Client: My target is a DUF4183 domain-containing protein from Bacillales. The site is a patch of loops and neighbouring strands, and the binder is an antibody Fv.

Target sequence: MINTPKRLYVNLPGTTITTAYTVPALTTTIVKNIHIANNTSVVSTVTIHLVPFGQTAANSNKIIASYPVKPNDSISVDLSSVLHSGDTIQVSQGTASAISVYISGVECV

Starting Fv: VH: QVQLQESGPGLVKPSQTLSLTCSFSGFSLSSIDYALGWIRQPSGKGLEWLAYILYEDQKRYNPSLKSRLTISKDTSKNQVSLKITSVTAADTAVYFCARNYHSIIDYWGQGTLVTVSS VL: DIQMTQSTSSLSASVGDRVTITCRASQRIDKFLAWYQQKPGKAVKLLIYYADTLQSGVPSRFSGSGSGTDYTLTISSLQQEDFATYFCQQYYSRPFTFGQGTKLEIK

Predicted structure:
Amino acid sequence: MINTPKRLYVNLPGTTITTAYTVPALTTTIVKNIHIANNTSVVSTVTIHLVPFGQTAANSNKIIASYPVKPNDSISVDLSSVLHSGDTIQVSQGTASAISVYISGVECV
Amino acid sequence: QVQLQESGPGLVKPSQTLSLTCSFSGFSLSSIDYALGWIRQPSGKGLEWLAYILYEDQKRYNPSLKSRLTISKDTSKNQVSLKITSVTAADTAVYFCARNYHSIIDYWGQGTLVTVSS
Amino acid sequence: DIQMTQSTSSLSASVGDRVTITCRASQRIDKFLAWYQQKPGKAVKLLIYYADTLQSGVPSRFSGSGSGTDYTLTISSLQQEDFATYFCQQYYSRPFTFGQGTKLEIK
Repeated sequence: MINTPKRLYVNLPGTTITTAYTVPALTTTIVKNIHIANNTSVVSTVTIHLVPFGQTAANSNKIIASYPVKPNDSISVDLSSVLHSGDTIQVSQGTASAISVYISGVECV
Repeated sequence: QVQLQESGPGLVKPSQTLSLTCSFSGFSLSSIDYALGWIRQPSGKGLEWLAYILYEDQKRYNPSLKSRLTISKDTSKNQVSLKITSVTAADTAVYFCARNYHSIIDYWGQGTLVTVSS
Repeated sequence: DIQMTQSTSSLSASVGDRVTITCRASQRIDKFLAWYQQKPGKAVKLLIYYADTLQSGVPSRFSGSGSGTDYTLTISSLQQEDFATYFCQQYYSRPFTFGQGTKLEIK
């Protein structure tokens, strides 16, 4: 088994839920950290789902629910979440261009 | 429309190298979603996976056969090839090309029989 | 490695019968199971994945069920074209392994 540390996502998510990362074929991904920063002077929210293959984003797979991030501040969430091939990480924010998200993990093959 | 077609030698002598080619269409191996590989079935026996090739030329080999297997791709021809060195009668089987969509084999070729015989 | 066992190697039935084929995993595989149909001289066909989800283009007479370690494939009204060998495969943990197959013979 080969374990590769990997940057899974770095961007400003949209205001509608979109796919940030898809687990490759024949791969298991361990999500290790999600770092979230508010680049503005107003509170903005962030939403993150870990969506099993064949499902859509829903309350049943939401792991961060419209969490308010203070102005000019950041939060860091440590995880050991297992994703299987075809599973996705899906993200959105409450305010356009306010929140940046950096997701780190390990792809196990 | 996804298509997979195996091509092989039919007959190979012991100790030689068995070479197989899968021609594919209807999808891209540069896609993170797909893997293409080889499964074999000896007569009257179960299925045995051999090797897969994935995006960014990542490769997976059955550990019990790894020293004898080489998988490669030719992107310009949409082909994936498998070589098995030092063949014996135990390598006689129908060889299938197979596509994984994530972890599921959603398409198989019709198979090509390879016989290892003096 | 996870062993997949299909306890029945051969099964005879008549057109119109309800047929059930079973598959048992040596440990929990949590519905990460697929069913395949193999006919002589033809490409192997995916029937069902995630234990109970029917692949596109597969007739609705095919269905799957099960959880944990015990899984079944059911053909609700057997047709002449359903003569084939049926394999299960787990994709819970690598290496992904197959059952030995169940040959369905029509009387």

How should I read your answers?

Consultant: Every structure and outcome here is computed rather than measured, so treat each as plausible but unconfirmed. Numbering is sequential along each chain. Antibody residues carry VH or VL, and residues without a prefix belong to the target. Each mutant is compared with the parent sequence, the best design up to that point.

Client: VH L54, in CDR-H2, only grazes the target's A25 and L26. What does VH L54I do?

Consultant: Computed binding stays about level, so the parent sequence stands. Isoleucine brushes those residues plus T27 and V109, and a salt bridge appears between VH E56 and K6. A hydrophobic side chain of the same size seems to serve equally well.

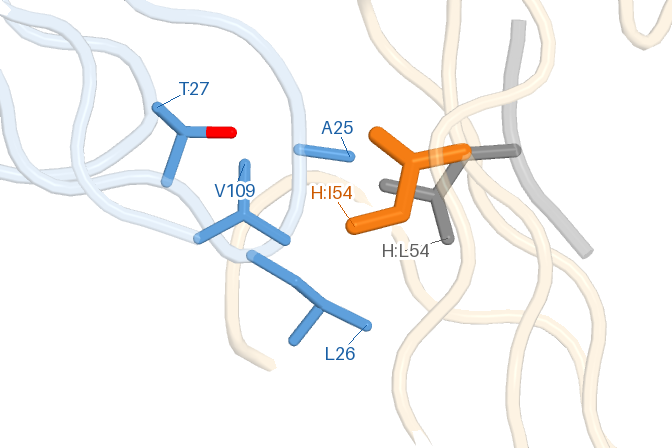
VH L54I beside target A25, L26, T27 and V109, with the old side chain gray, the new one orange and the target residues blue. Only one of the repeated predictions is pictured each time, with dashes for its possible hydrogen bonds; the discussion ignores those that don't recur across predictions.

Client: VH A35, in CDR-H1, rests against L26. What about VH A35Y?

Consultant: That is a large predicted loss, and the mutant has no reliable placement on the target. There are no contacts to interpret, but a tyrosine ring probably needs far more room than this spot beside L26 offers.

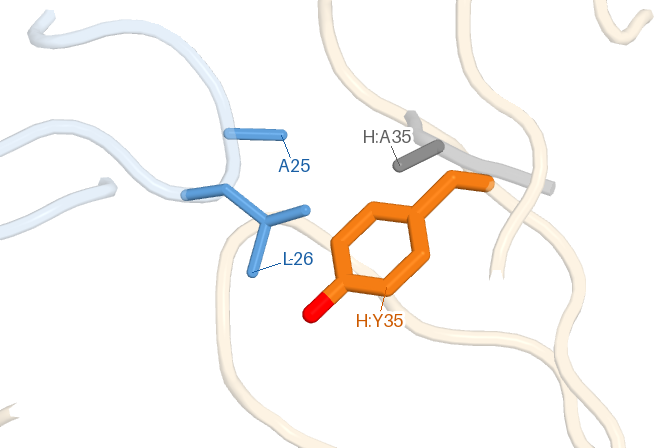
VH A35Y with target A25 and L26.

Client: VL R94, in CDR-L3, hydrogen-bonds to the backbone of L26 and C108 and lies against V109. How does VL R94F fare?

Consultant: Predicted binding is essentially unchanged, and arginine stays. Phenylalanine makes no lasting contact with the target, so the contacts do not explain why giving up those hydrogen bonds costs so little.

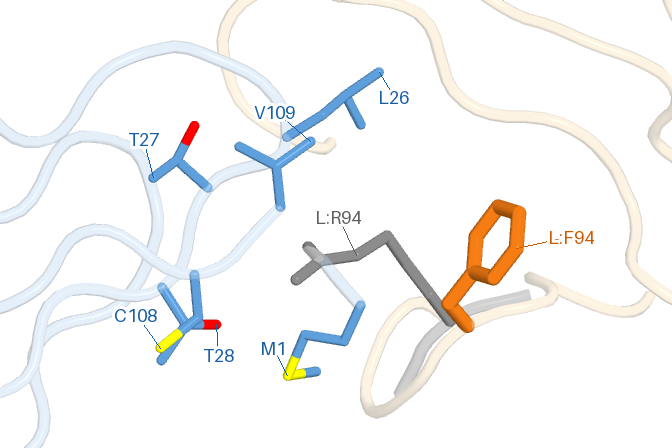
VL R94F with target residues including L26, C108 and V109.

Client: VH R60, in CDR-H2, touches V109. What happens with VH R60I?

Consultant: It is predicted to strengthen binding, and it enters the parent sequence. Isoleucine contacts both L26 and V109, although VL R94 loses its backbone hydrogen bonds. A compact, nonpolar side chain likely suits these aliphatic target residues better than a long, charged one.

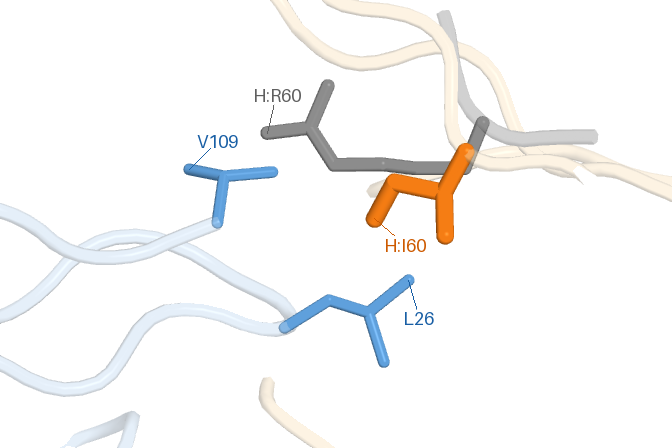
VH R60I with target L26 and V109.

Client: VL F96, in CDR-L3, also sits against L26. And VL F96W?

Consultant: Computed binding goes up, so this substitution is carried forward. Tryptophan keeps the L26 contact, VL R94 regains its hydrogen bond to the L26 backbone, and VH E56 forms a salt bridge with K6. The broader ring may cover the leucine more fully and help settle the neighbouring loops.

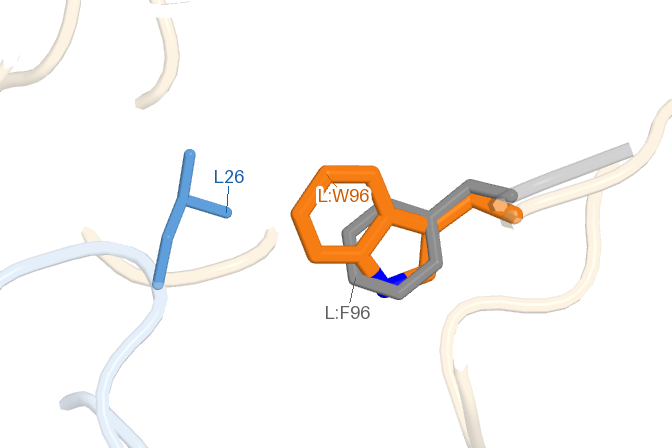
VL F96W with target L26.

Client: VH I32, in CDR-H1, lies on T22 and P24 and shares a backbone hydrogen bond with A25. VH Y101, in CDR-H3, meets F53. What if VH I32M and VH Y101F come together?

Consultant: The pair makes no appreciable difference to predicted binding and is not kept. Both new residues reproduce the old contacts, presumably because one remains hydrophobic and the other aromatic.

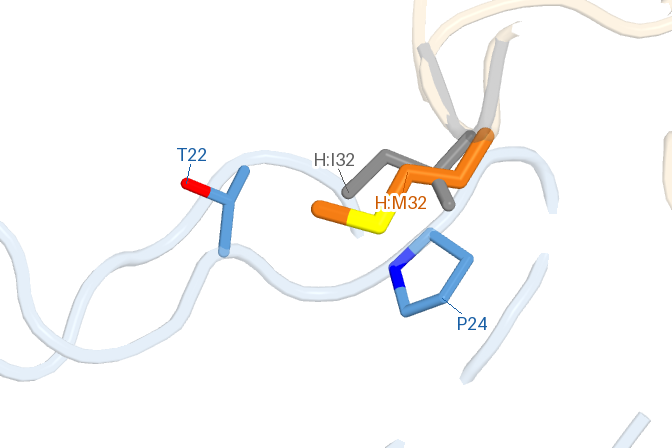
VH I32M with target T22 and P24.

Client: In the current parent sequence, VH L54 leans on V109. What does VH L54Q give?

Consultant: A large predicted loss. Glutamine finds no stable contact with the target, and the salt bridge from VH E56 to K6 disappears. Since isoleucine is tolerated here, the likely problem is a polar amide where nonpolar packing is needed.

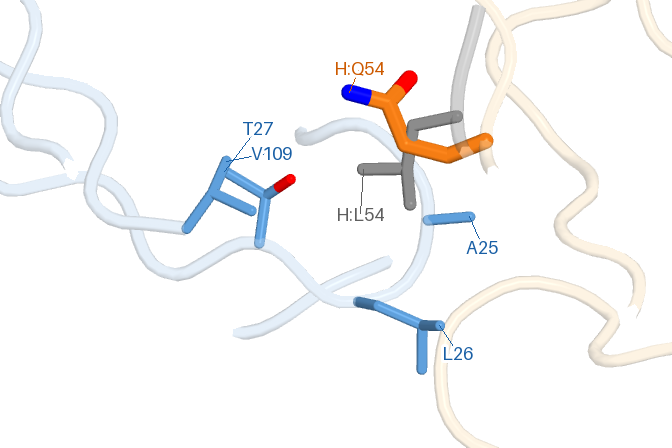
VH L54Q with target A25, L26, T27 and V109.

Client: VH Q58, in CDR-H2, touches V109 as well. How about VH Q58K?

Consultant: Computed binding hardly moves, and the parent sequence is retained. Lysine trades the V109 contact for a salt bridge with E107, and VH Y55 gains a hydrogen bond to that same glutamate. The lost packing and the cost of drawing charges out of water may offset the new attraction.

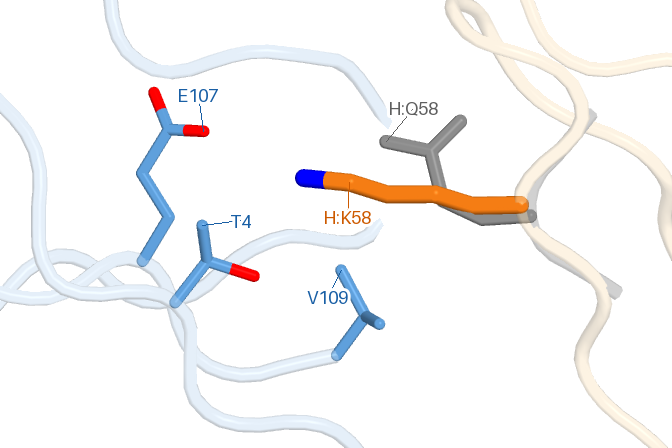
VH Q58K with target T4, E107 and V109.

Client: VH H102, in CDR-H3, hydrogen-bonds to the backbone of V23 and G86, pairs its own backbone with that of L26, and contacts F53, S85 and G86. What follows from VH H102N?

Consultant: It is predicted to weaken binding. Asparagine keeps the L26 backbone bond and still touches S85 and G86, but it loses F53 and the hydrogen bonds to V23 and G86. VL R94 also lets go of L26. The smaller amide probably cannot span the space that the ring fills.

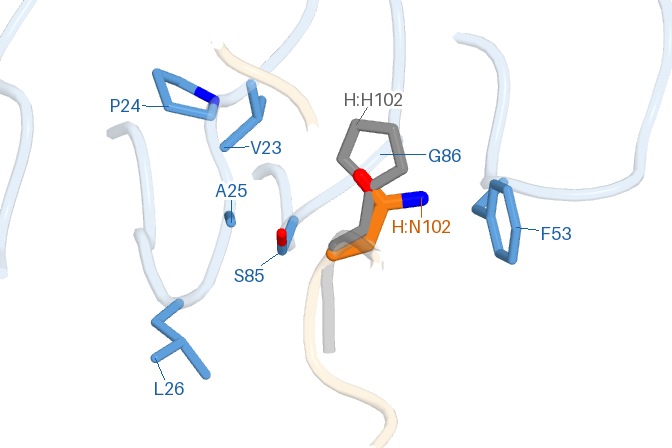
VH H102N with target residues including V23, L26, F53, S85 and G86.

Client: Back to VH I32, which covers T22 and P24. What does VH I32K do?

Consultant: Predicted binding is much the same, so isoleucine stays. Lysine preserves the P24 contact and the backbone bond with A25, and it hydrogen-bonds to the T22 backbone. Its long hydrocarbon stem may stand in for isoleucine against the proline.

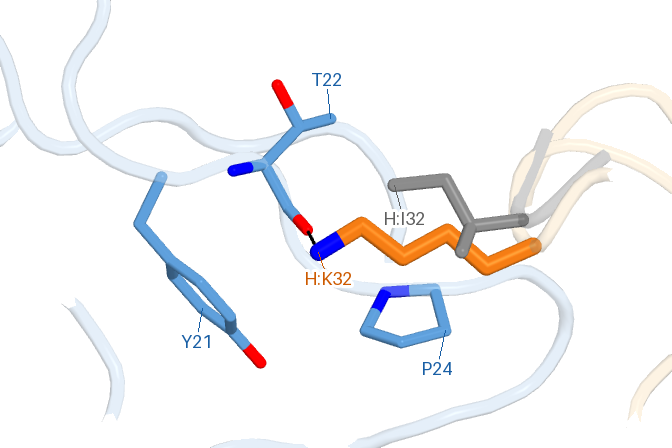
VH I32K with target Y21, T22 and P24.

Client: VH Y52, in CDR-H2, presses against L26. What about VH Y52W?

Consultant: Computed binding goes down. Tryptophan still touches L26, but that leucine loses its contact with VH A35 and its backbone hydrogen bonds with VH H102 and VL R94. The bigger ring seems to nudge L26 away from its other partners.

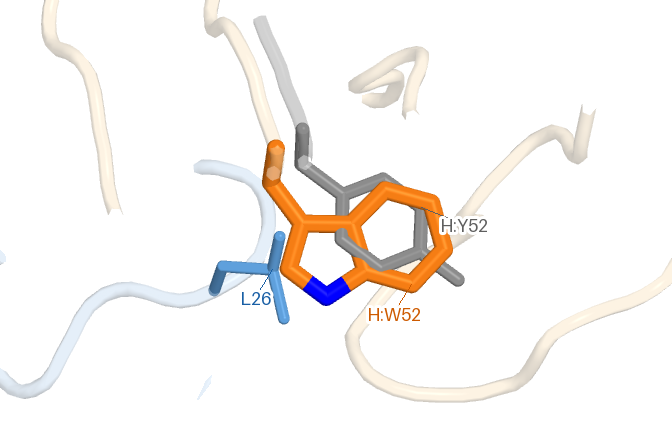
VH Y52W with target L26.

Client: VL R94 currently hydrogen-bonds to the L26 backbone. How does VL R94I compare?

Consultant: It brings a predicted loss. Isoleucine has no persistent target contact, and its side chain cannot donate a hydrogen bond. That alone is an incomplete explanation, because phenylalanine also lacks the bond and is tolerated in the starting Fv. Side-chain shape or the changed parent sequence may account for the difference.

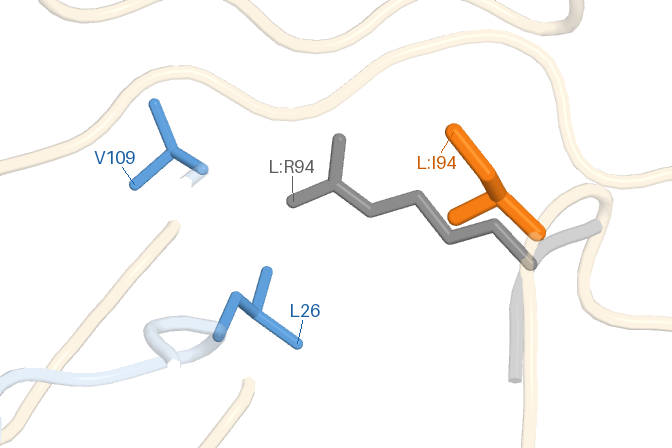
VL R94I with target L26 and V109.

Client: What if VH L54, next to V109, takes the substitution VH L54F?

Consultant: Computed binding falls sharply, and no dependable bound arrangement emerges. The rigid ring is plausibly too bulky. Taken with the isoleucine and glutamine mutants, this suggests that the position needs both nonpolar character and moderate size.

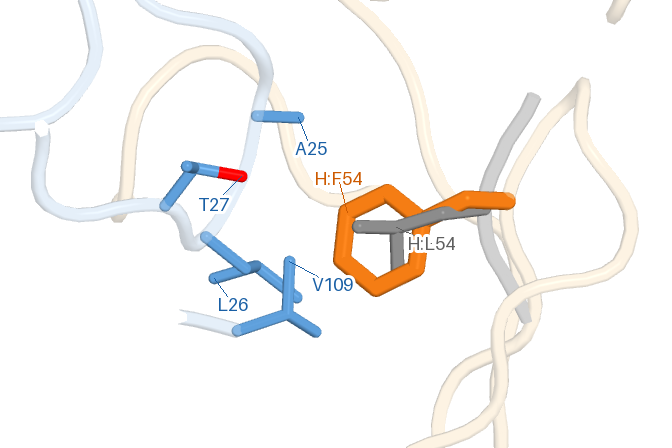
VH L54F laid onto the parent sequence's pose, with target A25, L26, T27 and V109.

Client: And VH I32M alone, where isoleucine contacts T22 and P24?

Consultant: It is predicted to be neutral and is not adopted. Methionine holds P24 and the A25 backbone bond, though not T22 in this mutant. That bond uses only main-chain atoms, which may explain why the position accepts different side chains.

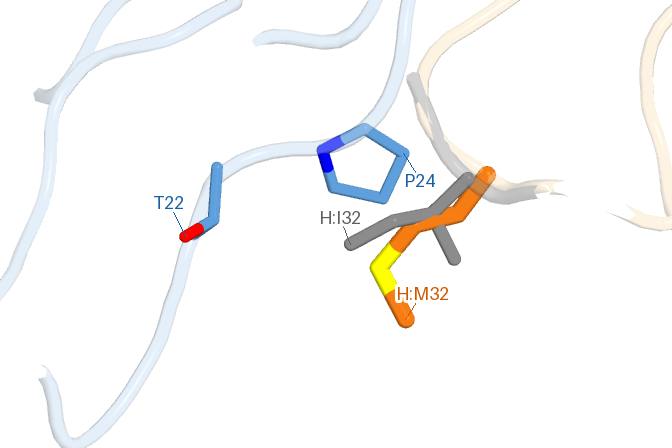
VH I32M with target T22 and P24.

Client: What about VH Y101F alone, where tyrosine lies against F53?

Consultant: Computed binding holds steady, and tyrosine remains. Phenylalanine meets F53 too, so the ring appears to supply the contact, with little help from the hydroxyl.

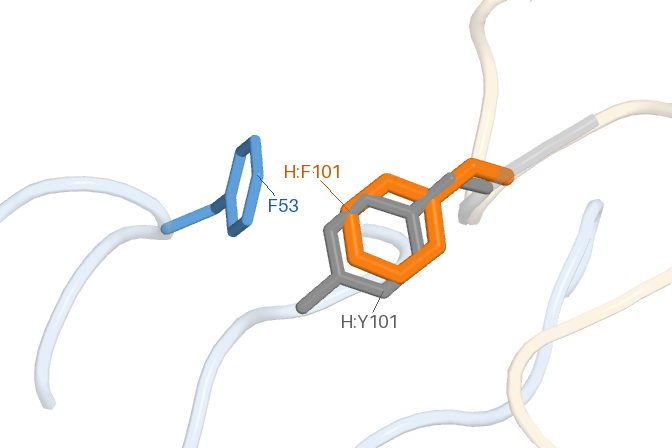
VH Y101F with target F53.

Client: VH N100, in CDR-H3, borders L26. What does VH N100M do?

Consultant: It is predicted to weaken binding greatly. Methionine still touches L26, but VL F32 parts from H84, and VH E56 comes close to the similarly charged E107. New hydrogen bonds, from VH S103 to S85 and from VL R94 to the V109 backbone, do not compensate. The longer side chain probably shifts the fit across the interface.

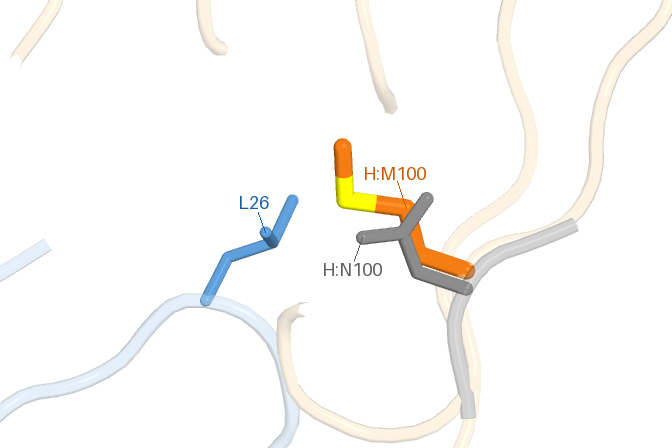
VH N100M with target L26.

Client: VH H102 sits against F53, S85 and G86 and bonds to the V23, L26 and G86 backbones, while VL D30, in CDR-L1, has no regular target contact. What about VH H102F with VL D30S?

Consultant: Together they give a predicted gain, and both join the parent sequence. Phenylalanine gives up the hydrogen bonds to V23 and G86, keeps the other contacts, and adds packing against T22, V23 and P24. VL S30 has no regular contact either. Broader packing by the ring is a plausible cause, but neither substitution appears alone, so the credit belongs to the pair.

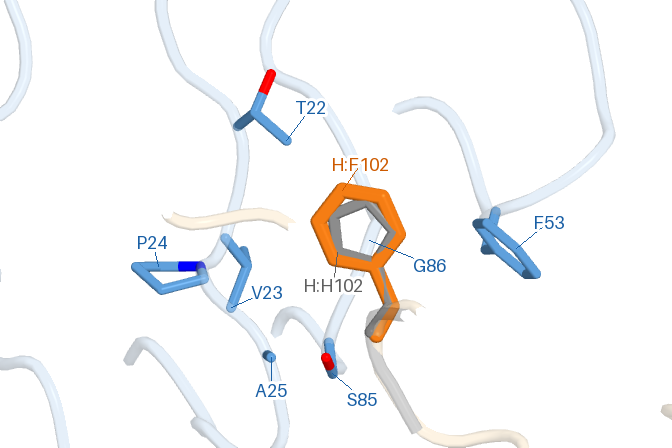
VH H102F with target residues including T22, V23, P24, F53, S85 and G86.

Client: VH D33, in CDR-H1, just skims A25. What comes of VH D33E?

Consultant: There is no clear change in predicted binding, so aspartate stays. Glutamate also only skims A25, and lengthening an acid so loosely engaged seems to matter little.

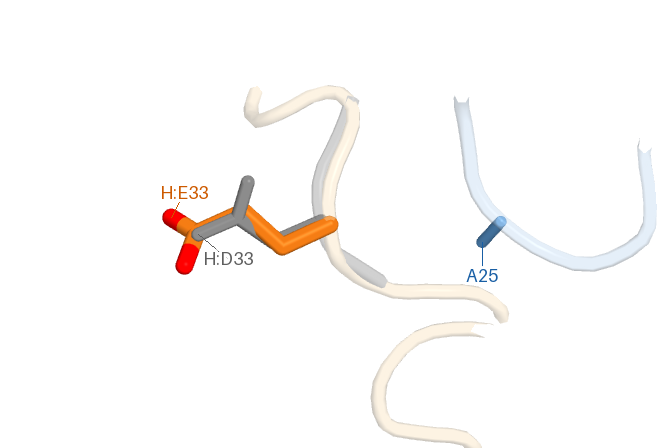
VH D33E with target A25.

Client: Which design comes out best overall?

Consultant: The one carrying VH R60I, VH H102F, VL D30S and VL F96W. It is predicted to bind far more strongly than the starting Fv, and its interface is modelled with confidence.

Final Fv: VH: QVQLQESGPGLVKPSQTLSLTCSFSGFSLSSIDYALGWIRQPSGKGLEWLAYILYEDQKIYNPSLKSRLTISKDTSKNQVSLKITSVTAADTAVYFCARNYFSIIDYWGQGTLVTVSS VL: DIQMTQSTSSLSASVGDRVTITCRASQRISKFLAWYQQKPGKAVKLLIYYADTLQSGVPSRFSGSGSGTDYTLTISSLQQEDFATYFCQQYYSRPWTFGQGTKLEIK

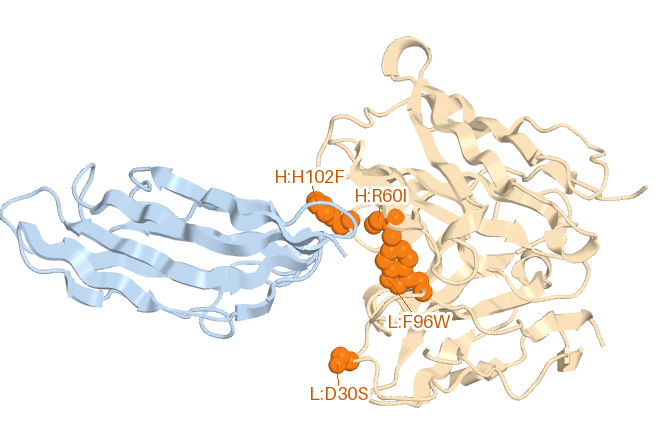
The whole final complex, with the target pale blue, the binder pale orange and the side chains that differ from the start as orange spheres.

Client: So what does this target want from a binder?

Consultant: The predictions favor a snug, largely nonpolar enclosure for the target's L26. Around it, they prefer small VH A35, compact VH N100, tyrosine at VH 52 and the broader tryptophan at VL 96. Medium aliphatic side chains at VH 54 and VH 60 extend that surface to V109, and VL R94 reaches the L26 backbone.

They also favor a ring at VH 102, between the T22 to P24 stretch and F53, S85 and G86, with phenylalanine doing best in the company of VL D30S. Aromatics complete the modelled interface: VH Y101 and framework VL Y49 meet F53, VL F32 meets H84, and VH Y55 lies on P24 while hydrogen-bonding to K6. Backbone bonds from VH 32 and VH 102 hold A25 and L26, and the side chain at VH 32 has some latitude.

The predictions argue against extra bulk at VH 35, 52, 54 and 100, a polar amide at VH 54 or VH 102, and isoleucine at VL 94. An added salt bridge or hydrogen bond does not by itself promise a predicted gain, so the fit around L26 deserves attention first.